The antibody fragment studied here covers a largely helical face of a DUF3253 domain-containing protein from Micrococcaceae. Small hydrophobic side chains occupy the middle of this surface, with the start of the target's chain on one side and an acidic loop on the other.

Target sequence: MGERIRATIRSLLSHRANTSICPSDVARIVGGPDEGWRKCMGQVRQIAAALAVQGEVVATQNGEPVEADGVKGPIRIRRRHPGE

Starting antibody: VH: QVQLVESGGGVVKPGGSLRVSCVVSGFTFNNPVMHWVRQAPGKGLEWVSSIRQDGSIKNYAESVKGRFTISRDNAKNSLYLQMNSLRAEDTAVYYCARLAVPGDYILTLDPWGQGTLVTVSS VL: QAVVTQPPSVSGAPGQRVIISCTGSGSNLGDDKPVHWYQQLPGTAPKLLIYGNNKRPSGVPDRFSGSKSGTSASLAITGLQAEDEADYYCQSFPSATRAVFGGGTKLTVL

Modelled complex:
């Protein structure tokens, strides 16, 4: 599951039109039909947080860097910019 | 092989201040997320603090919040813990540990330094 | 303060099997929070023994194994040897940069 989530995050962020994504964008792809994606939300946030501590992505809330699995409310996930 | 070496421990009076340091070395060093974990004599491990690679996010255990400050200098491969308003219960061996991601994006603490002893005593 | 609980001590004879438990809550040992185990030999720093519930780092013998079900995790040690006498800690990350340890278990080899 973790590698599928990582691969999905990388794939979504590789699109030039996707400057950022939310956890549900990832969960809907990996979680399967109907309500399966909601069960993946915790793991999506955990993997996003792991990628952030490795320096691959940045999770933000209201434009500020946050821990993807450590804050309440909606977040965005984006590529880490050069020089950041 | 990554090695972590703590230093700066010693004896300090209650209310005093002390800074402990951790130097990271090894050919796989990549500015990892770093943690401080302490162990009072004869007691268990207690997480103290962590800092992101760039210092953007710092976290503290409630028992030290407001008194301890974590920082890093990536150019010197060094991690610091500034401890102010020290209390007897802060007496412990202080370990630094690296956040590692050994596989499948699972986080762990590996390796650990050998620790530096801080004694808060009148 | 979320508490992660371990028995204070366990014991076994050489060649026996022992199990060390680790129990918490959804916030620190939920389904999305892998458990790690550390061995601390007397007078030394903790060393990673098991990560991700059940994975062994290189160099850790297969007589050490881990499992997790719900908010409970277990470390099993089979073929107990005198050198296994140590303190054992479980640990999780409630979030990516915050950690919590169990209280520790002293293993005595009789």
């Amino acid at each position: 599951m973790g590698e599928r989530i990582r691969a999905t995050i990388r794939s979504l962020l590789s699109h030039r039109a996707n400057t950022s994504i939310c956890p549900s964008d990832v969960a809907r792809i990996v979680g399967g039909p109907d309500e399966g994606w909601r069960k993946c939300m915790g793991q999506v946030r955990q993997i996003a947080a792991a990628l952030a501590v490795q320096g691959e992505v940045v999770a933000t809330q209201n434009g500020e860097p946050v821990e993807a699995d450590g804050v309440k409310g909606p977040i965005r996930i984006r590529r880490r910019h050069p020089g950041e | 092989q990554v090695q972590l070496v703590e230093s700066g421990g010693g004896v300090v009076k209650p209310g005093g201040s002390l800074r402990v340091s951790c130097v990271v070395s090894g050919f796989t060093f990549n500015n990892p997320v770093m943690h401080w974990v302490r162990q009072a004599p004869g007691k268990g491990l207690e997480w103290v603090s962590s800092i992101r690679q760039d210092g953007s996010i710092k976290n503290y255990a409630e028992s030290v919040k407001g008194r301890f400050t974590i920082s890093r200098d990536n150019a010197k491969n060094s991690l610091y813990l500034q401890m102010n308003s020290l209390r007897a219960e802060d007496t412990a061996v202080y370990y630094c540990a690296r956040l590692a991601v050994p596989g499948d994006y699972i986080l762990t603490l590996d390796p650990w330094g050998q620790g530096t002893l801080v004694t808060v005593s009148s | 303060q979320a508490v992660v609980t371990q028995p204070p001590s366990v014991s076994g004879a050489p060649g026996q099997r022992v199990i060390i438990s680790c129990t918490g809550s959804g916030s620190n040992l939920g389904d999305d929070k892998p458990v790690h185990w550390y061995q601390q030999l007397p007078g030394t720093a903790p060393k990673l023994l098991i990560y991700g519930n059940n994975k062994r780092p290189s160099g850790v013998p297969d007589r050490f194994s881990g499992s997790k079900s719900g908010t409970s995790a277990s470390l099993a040690i089979t073929g107990l040897q005198a050198e296994d006498e140590a303190d054992y800690y479980c640990q999780s990350f409630p979030s990516a940069t915050r950690a919590v340890f169990g209280g520790g278990t002293k293993l005595t080899v009789l």

Every structure and outcome below is computed, and none has been checked by experiment. Residues are numbered sequentially along each chain, without a standard antibody scheme. Each trial mutates the best design so far, called the reference, and is compared with it.

## Trial 1: Heavy-chain 57

Heavy-chain Ile57 rests against target Val66 and Glu67, so what does Ile57 to Thr do? The variant underperforms in silico and is dropped. Threonine makes no lasting contact, probably because it is too short to reach the loop.

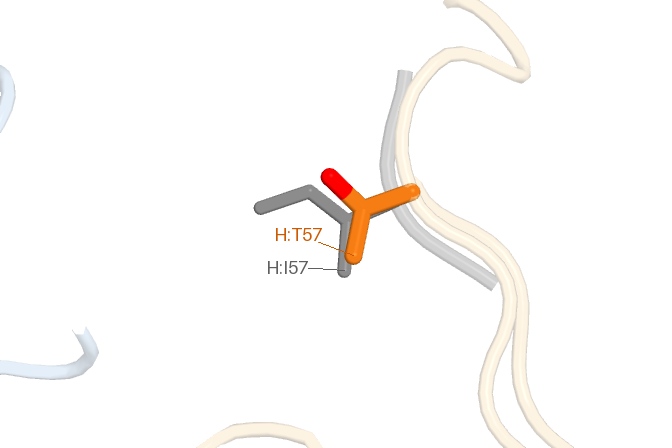
Heavy-chain Ile57 to Thr, with the old binder overlaid on the new pose, the old side chain gray and the new orange; target residues, blue elsewhere, are too distant to draw. The close-ups each come from a single predicted structure, whose polar contacts are dashed; the text follows the consensus of the predictions, so the two can differ.

## Trial 2: Heavy-chain 33, light-chain 32

What follows from pairing heavy-chain Val33 to Ser with light-chain Asp32 to Leu? The valine touches target Val53, and the aspartate's backbone hydrogen-bonds to target Gln46. The pair is predicted to bind far more weakly. No reliable pose emerges, leaving the cause unresolved.

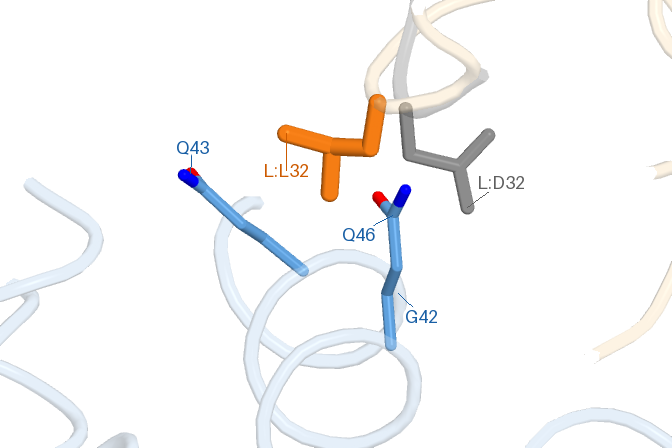
Light-chain Asp32 to Leu, overlaid on the earlier pose, beside target Gly42, Gln43 and Gln46.

## Trial 3: Heavy-chain 105

Heavy-chain Tyr105 hydrogen-bonds to target Glu3 and Arg6 and leans on Arg6 and Leu51. How does Tyr105 to Trp compare? It outperforms in silico and becomes the reference. Tryptophan gives up the hydrogen bond to Arg6 but keeps the one to Glu3, and its packing spreads to target Ile47, Ala50, Gln54 and Glu56. The broader ring plausibly covers more of the hydrophobic surface between the helices.

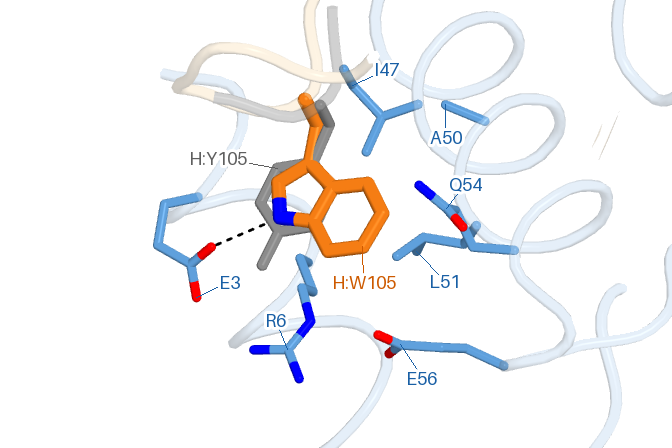
Heavy-chain Tyr105 to Trp among target Glu3, Arg6, Ile47, Ala50, Leu51, Gln54 and Glu56.

## Trial 4: Light-chain 94 and 96

What about light-chain Pro94 to Leu with Ala96 to Tyr? The proline grazes target Asp69, while the alanine touches target Ala49 and hydrogen-bonds to Asp69 through its backbone. The modelled interaction gets much stronger, and both mutations join the reference.

Leucine stays at the margin. Tyrosine spans target Ala49, Val53 and Glu67 and adds a backbone hydrogen bond to Glu67. Bridging helix and loop this way could explain the gain, although the mutations are not tested separately.

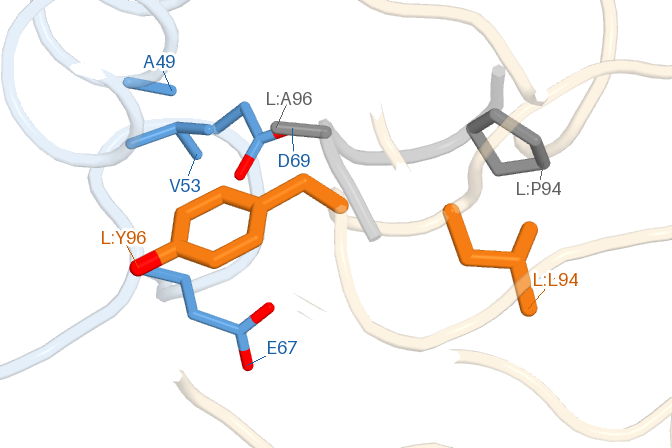
Light-chain Ala96 to Tyr and Pro94 to Leu, with target Ala49, Val53, Glu67 and Asp69.

## Trial 5: Heavy-chain 105, light-chain 96

Heavy-chain Trp105 lies between the target's helices, and light-chain Tyr96 joins helix to loop. How do Trp105 to Phe and Tyr96 to Leu fare together? They are predicted to destabilize the complex severely. Phenylalanine retains only target Arg6 and Leu51 and cannot hydrogen-bond to Glu3, while leucine loses target Val53 and Glu67. Either loss may contribute.

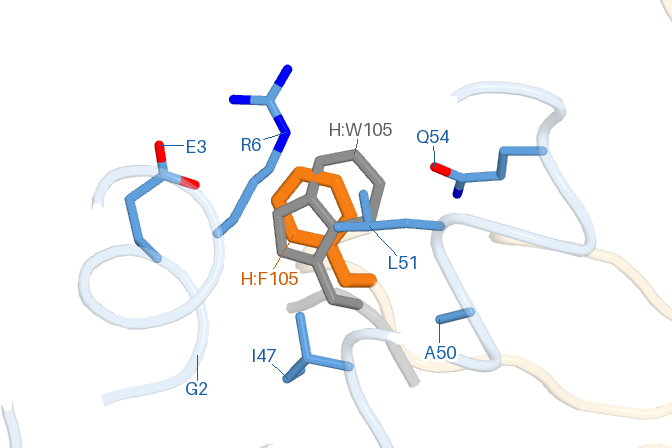
Heavy-chain Trp105 to Phe, with target Glu3, Arg6, Ile47 and Leu51 among its neighbors.

## Trial 6: Light-chain 32 and 94

What do light-chain Asp32 to His and Leu94 to His bring? The aspartate meets target Gly42 and Gln46, and the leucine skims target Asp69 and Gly70. Predicted binding is about the same, so the reference stays. His32 trades Gln46 for target Gln43 and a hydrogen bond to the Lys39 backbone, perhaps an even exchange, while His94 remains peripheral.

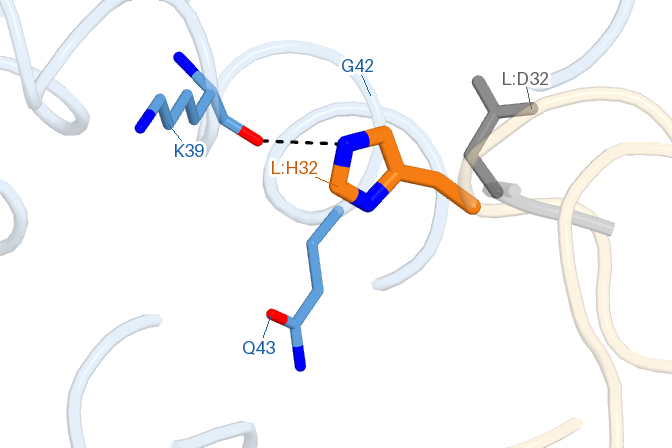
Light-chain Asp32 to His near target Lys39, Gly42 and Gln43.

## Trial 7: Heavy-chain 57 and 105

Heavy-chain Ile57 touches target Glu67, and Trp105 covers the patch around target Ile47. What comes of Ile57 to Tyr with Trp105 to Lys? The variant roughly ties in silico and is not kept.

Tyrosine hardly reaches Glu67, though heavy-chain Arg52 now forms a salt bridge with it. Lysine's long chain still lies against target Arg6 and Ile47, and it hydrogen-bonds to Gln54, but its charge sits near target Arg10. Gains and losses may cancel.

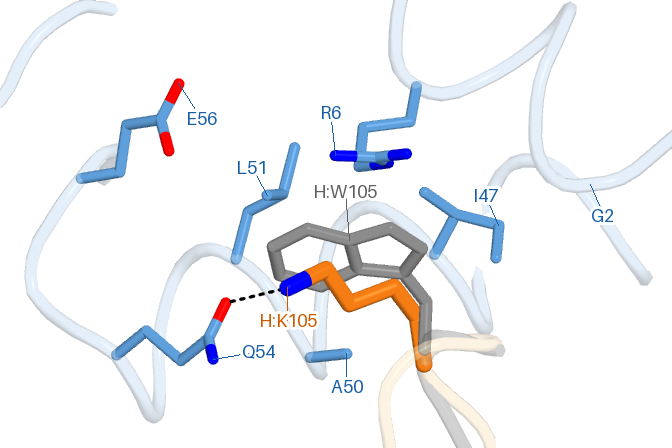
Heavy-chain Trp105 to Lys, with neighbors including target Arg6, Ile47 and Gln54.

## Trial 8: Heavy-chain 101, light-chain 94

Do heavy-chain Val101 to Thr and light-chain Leu94 to Val matter? The former site brushes target Gln54, the latter target Asp69 and Gly70. The modelled interaction is essentially unchanged, and the reference stands. Both replacements make equally faint contact, suggesting that little rests on them.

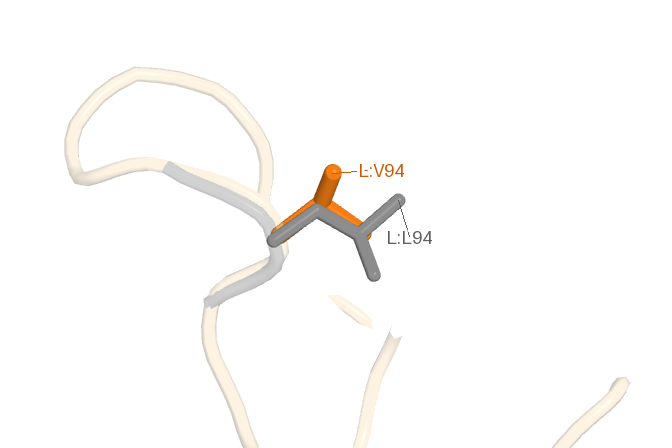
Light-chain Leu94 to Val, with no target residue near enough to draw.

## Trial 9: Light-chain 94 and 96

Light-chain Leu94 borders the target's loop, and Tyr96 contacts target Ala49, Val53 and Glu67. What happens with Leu94 to His and Tyr96 to Glu? The combination is computed to be highly unfavorable. Glutamate loses Val53 and brings a negative charge close to Glu67. It is the likelier cause, since His94 was tolerated in another pairing.

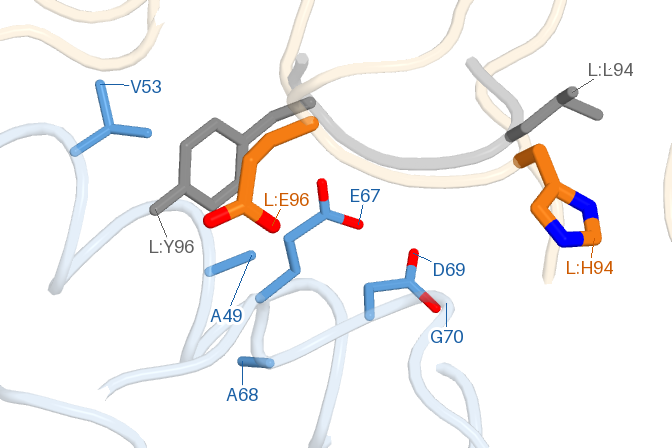
Light-chain Tyr96 to Glu and Leu94 to His, with target residues including Ala49, Val53 and Glu67.

## Trial 10: Light-chain 96

And light-chain Tyr96 to Asp alone, replacing the ring that spans target Ala49, Val53 and Glu67? It underperforms heavily in silico. The pose is too uncertain to read, but a short acid would presumably cover little of the helix and be repelled by the acidic loop.

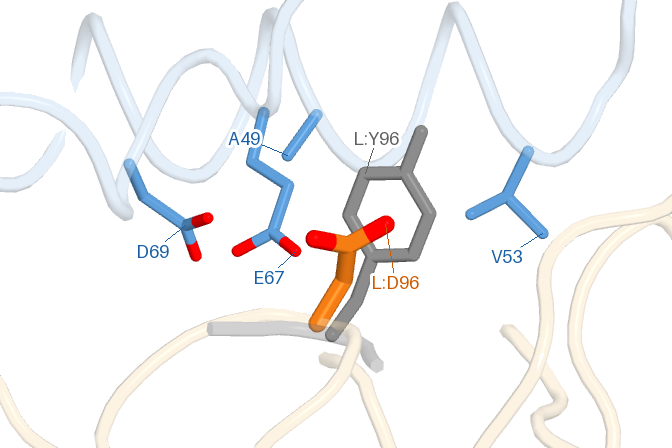
Light-chain Tyr96 to Asp, with target Ala49, Val53, Glu67 and Asp69.

## Trial 11: Light-chain 95

Light-chain Ser95 hydrogen-bonds to target Glu67 and nestles against Asp69. Where does Ser95 to Asp lead? Predicted binding is much weaker, and no dependable pose is found. Aspartate probably fits poorly here, replacing a small hydrogen-bond donor with a charge that repels both target acids.

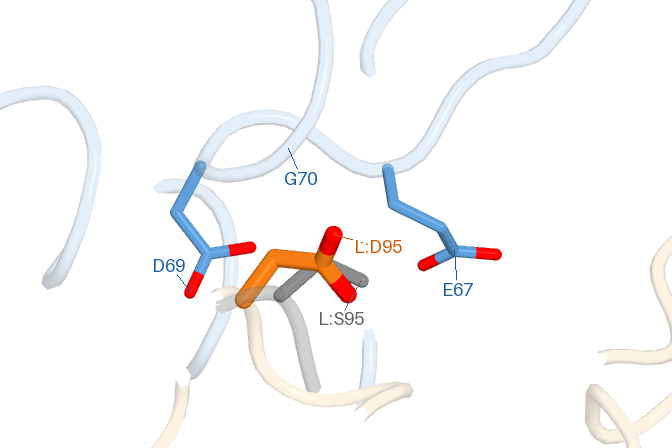
Light-chain Ser95 to Asp beside target Glu67, Asp69 and Gly70.

## Trial 12: Heavy-chain 33, light-chain 96

Heavy-chain Val33 and light-chain Tyr96 both touch target Val53. What is the effect of Val33 to Met with Tyr96 to His? The modelled interaction weakens sharply. Methionine finds no stable contact, and histidine hydrogen-bonds to target Asp69 but loses Ala49. Thinner coverage of the helix, from either mutation, may be responsible.

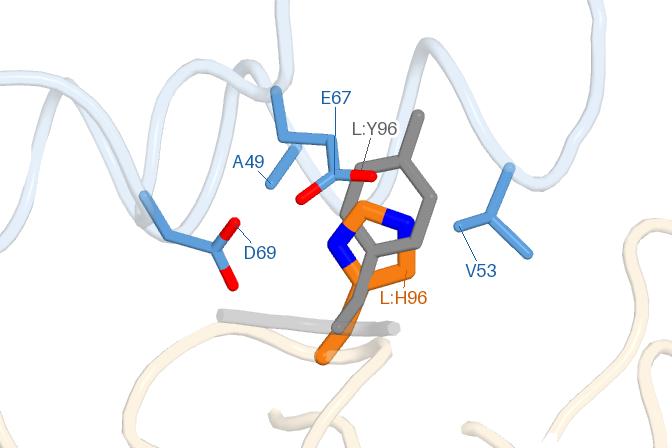
Light-chain Tyr96 to His, with target Ala49, Val53, Glu67 and Asp69.

## Trial 13: Light-chain 95 and 96

Light-chain Ser95 and Tyr96 both engage target Glu67 and Asp69. How does this acidic loop receive Ser95 to Arg and Tyr96 to Arg? The pair is predicted to destabilize the complex greatly. The pose shifts, with Arg95 landing by the like-charged target Lys72 and Arg96 scarcely meeting Glu67. Opposite charge apparently cannot substitute for fit.

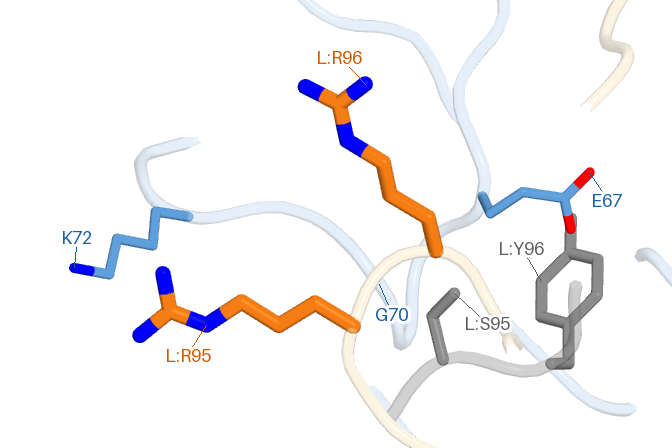
Light-chain Ser95 and Tyr96 to Arg, with the old binder overlaid on the new pose, near target Glu67, Gly70 and Lys72.

## Trial 14: Heavy-chain 53, light-chain 95

Heavy-chain Gln53 hydrogen-bonds to the backbone of target Val53, as light-chain Ser95 does to target Glu67. What if Gln53 goes to Trp and Ser95 to His? The result is computed to be strongly unfavorable. Both hydrogen bonds vanish, with tryptophan settling on target Arg80 and histidine on Asp69 and Gly70. Heavy-chain contacts with target Ala49, Ala50 and Val53 also lapse, suggesting that the added bulk unseats the binder.

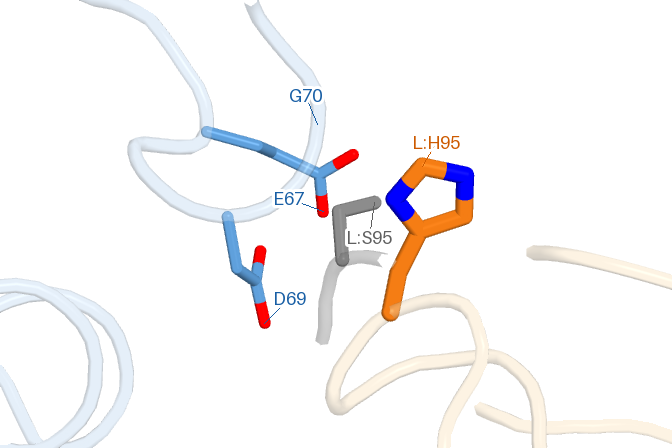
Light-chain Ser95 to His next to target Glu67, Asp69 and Gly70.

## Trial 15: Heavy-chain 57 and 102

Heavy-chain Ile57 rests on target Glu67, whereas Pro102 has no persistent partner. What do Ile57 to Arg and Pro102 to Leu yield? This variant is predicted to bind more tightly and becomes the reference.

Arginine reaches a hydrogen bond with the backbone of target Pro65. Leucine still makes no regular contact, but nearby heavy-chain Asp104 gains contacts with target Gly2 and Glu3. Arginine's reach, a loop loosened by losing proline, or both could be helping.

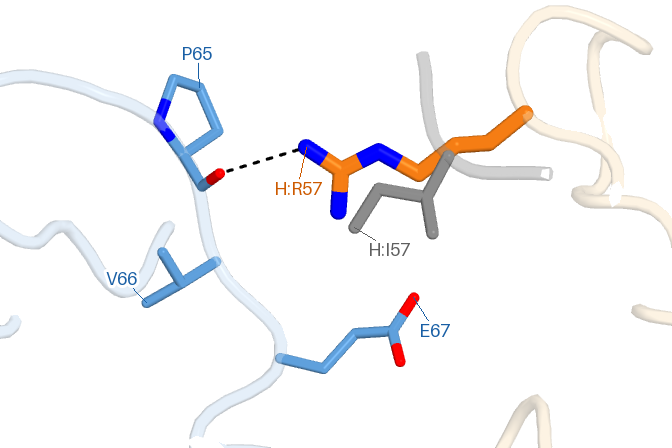
Heavy-chain Ile57 to Arg alongside target Pro65, Val66 and Glu67.

## Trial 16: Light-chain 94 and 96

What results from light-chain Leu94 to Phe, at the fringe of the target's loop, with Tyr96 to Lys, over target Ala49, Val53, Glu67 and Asp69? The design underperforms by a wide margin in silico. Phenylalanine remains marginal, while lysine keeps only Val53 and the backbone bond to Asp69. A flexible chain seems a poor stand-in for the ring.

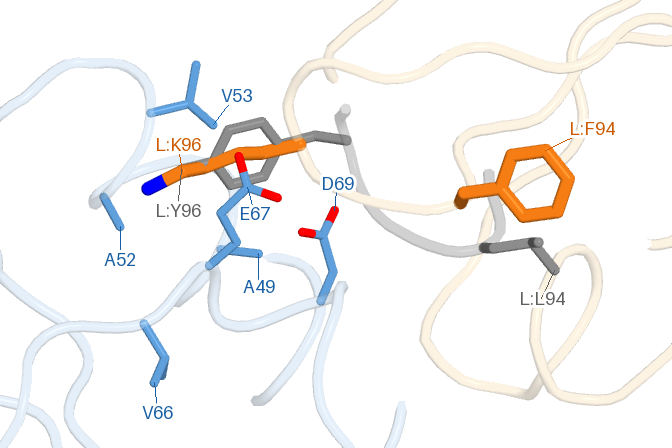
Light-chain Tyr96 to Lys and Leu94 to Phe, with target residues including Ala49, Val53, Glu67 and Asp69.

## Trial 17: Light-chain 34

Light-chain Pro34 sits against target Gln46, so what does Pro34 to Leu change? Predicted binding holds about level, and the reference is retained. Leucine only grazes Gln46, which suggests that this contact matters little.

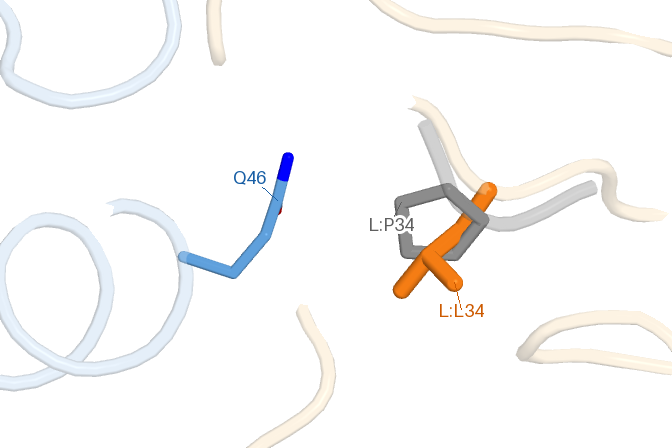
Light-chain Pro34 to Leu beside target Gln46.

## What the target wants

The best design comes from trial 15 and is predicted to bind far more tightly than the start, with a confidently modelled interface. It carries heavy-chain Ile57 to Arg, Pro102 to Leu and Tyr105 to Trp, plus light-chain Pro94 to Leu and Ala96 to Tyr.

Final antibody: VH: QVQLVESGGGVVKPGGSLRVSCVVSGFTFNNPVMHWVRQAPGKGLEWVSSIRQDGSRKNYAESVKGRFTISRDNAKNSLYLQMNSLRAEDTAVYYCARLAVLGDWILTLDPWGQGTLVTVSS VL: QAVVTQPPSVSGAPGQRVIISCTGSGSNLGDDKPVHWYQQLPGTAPKLLIYGNNKRPSGVPDRFSGSKSGTSASLAITGLQAEDEADYYCQSFLSYTRAVFGGGTKLTVL

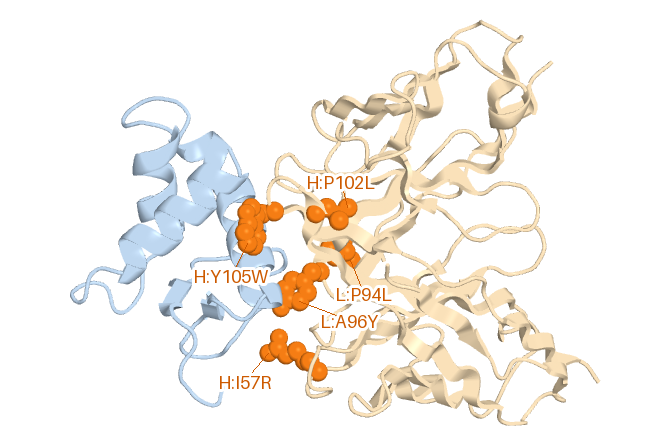
The final complex, with the target pale blue, the binder pale orange and mutated side chains as orange spheres.

The predictions favor broad coverage of the target's hydrophobic helix surface. Tyrosine at light-chain 96 links target Ala49 and Val53 to the acidic loop, and every variant replacing it fares far worse. Tryptophan at heavy-chain 105 covers target Ile47, Ala50 and Leu51 while hydrogen-bonding to Glu3, although lysine is tolerated in one pairing. Heavy-chain Leu99 and Leu107 complete this core.

At the target's loop, the predictions favor a small hydrogen-bond donor at light-chain 95 and a long side chain at heavy-chain 57, where arginine does best in company with heavy-chain Leu102. Light-chain 34 and 94 and heavy-chain 101 appear more forgiving. The choices to avoid are acids facing target Glu67 and Asp69, bulk at light-chain 95, and swapping the light-chain 96 ring for a positive charge.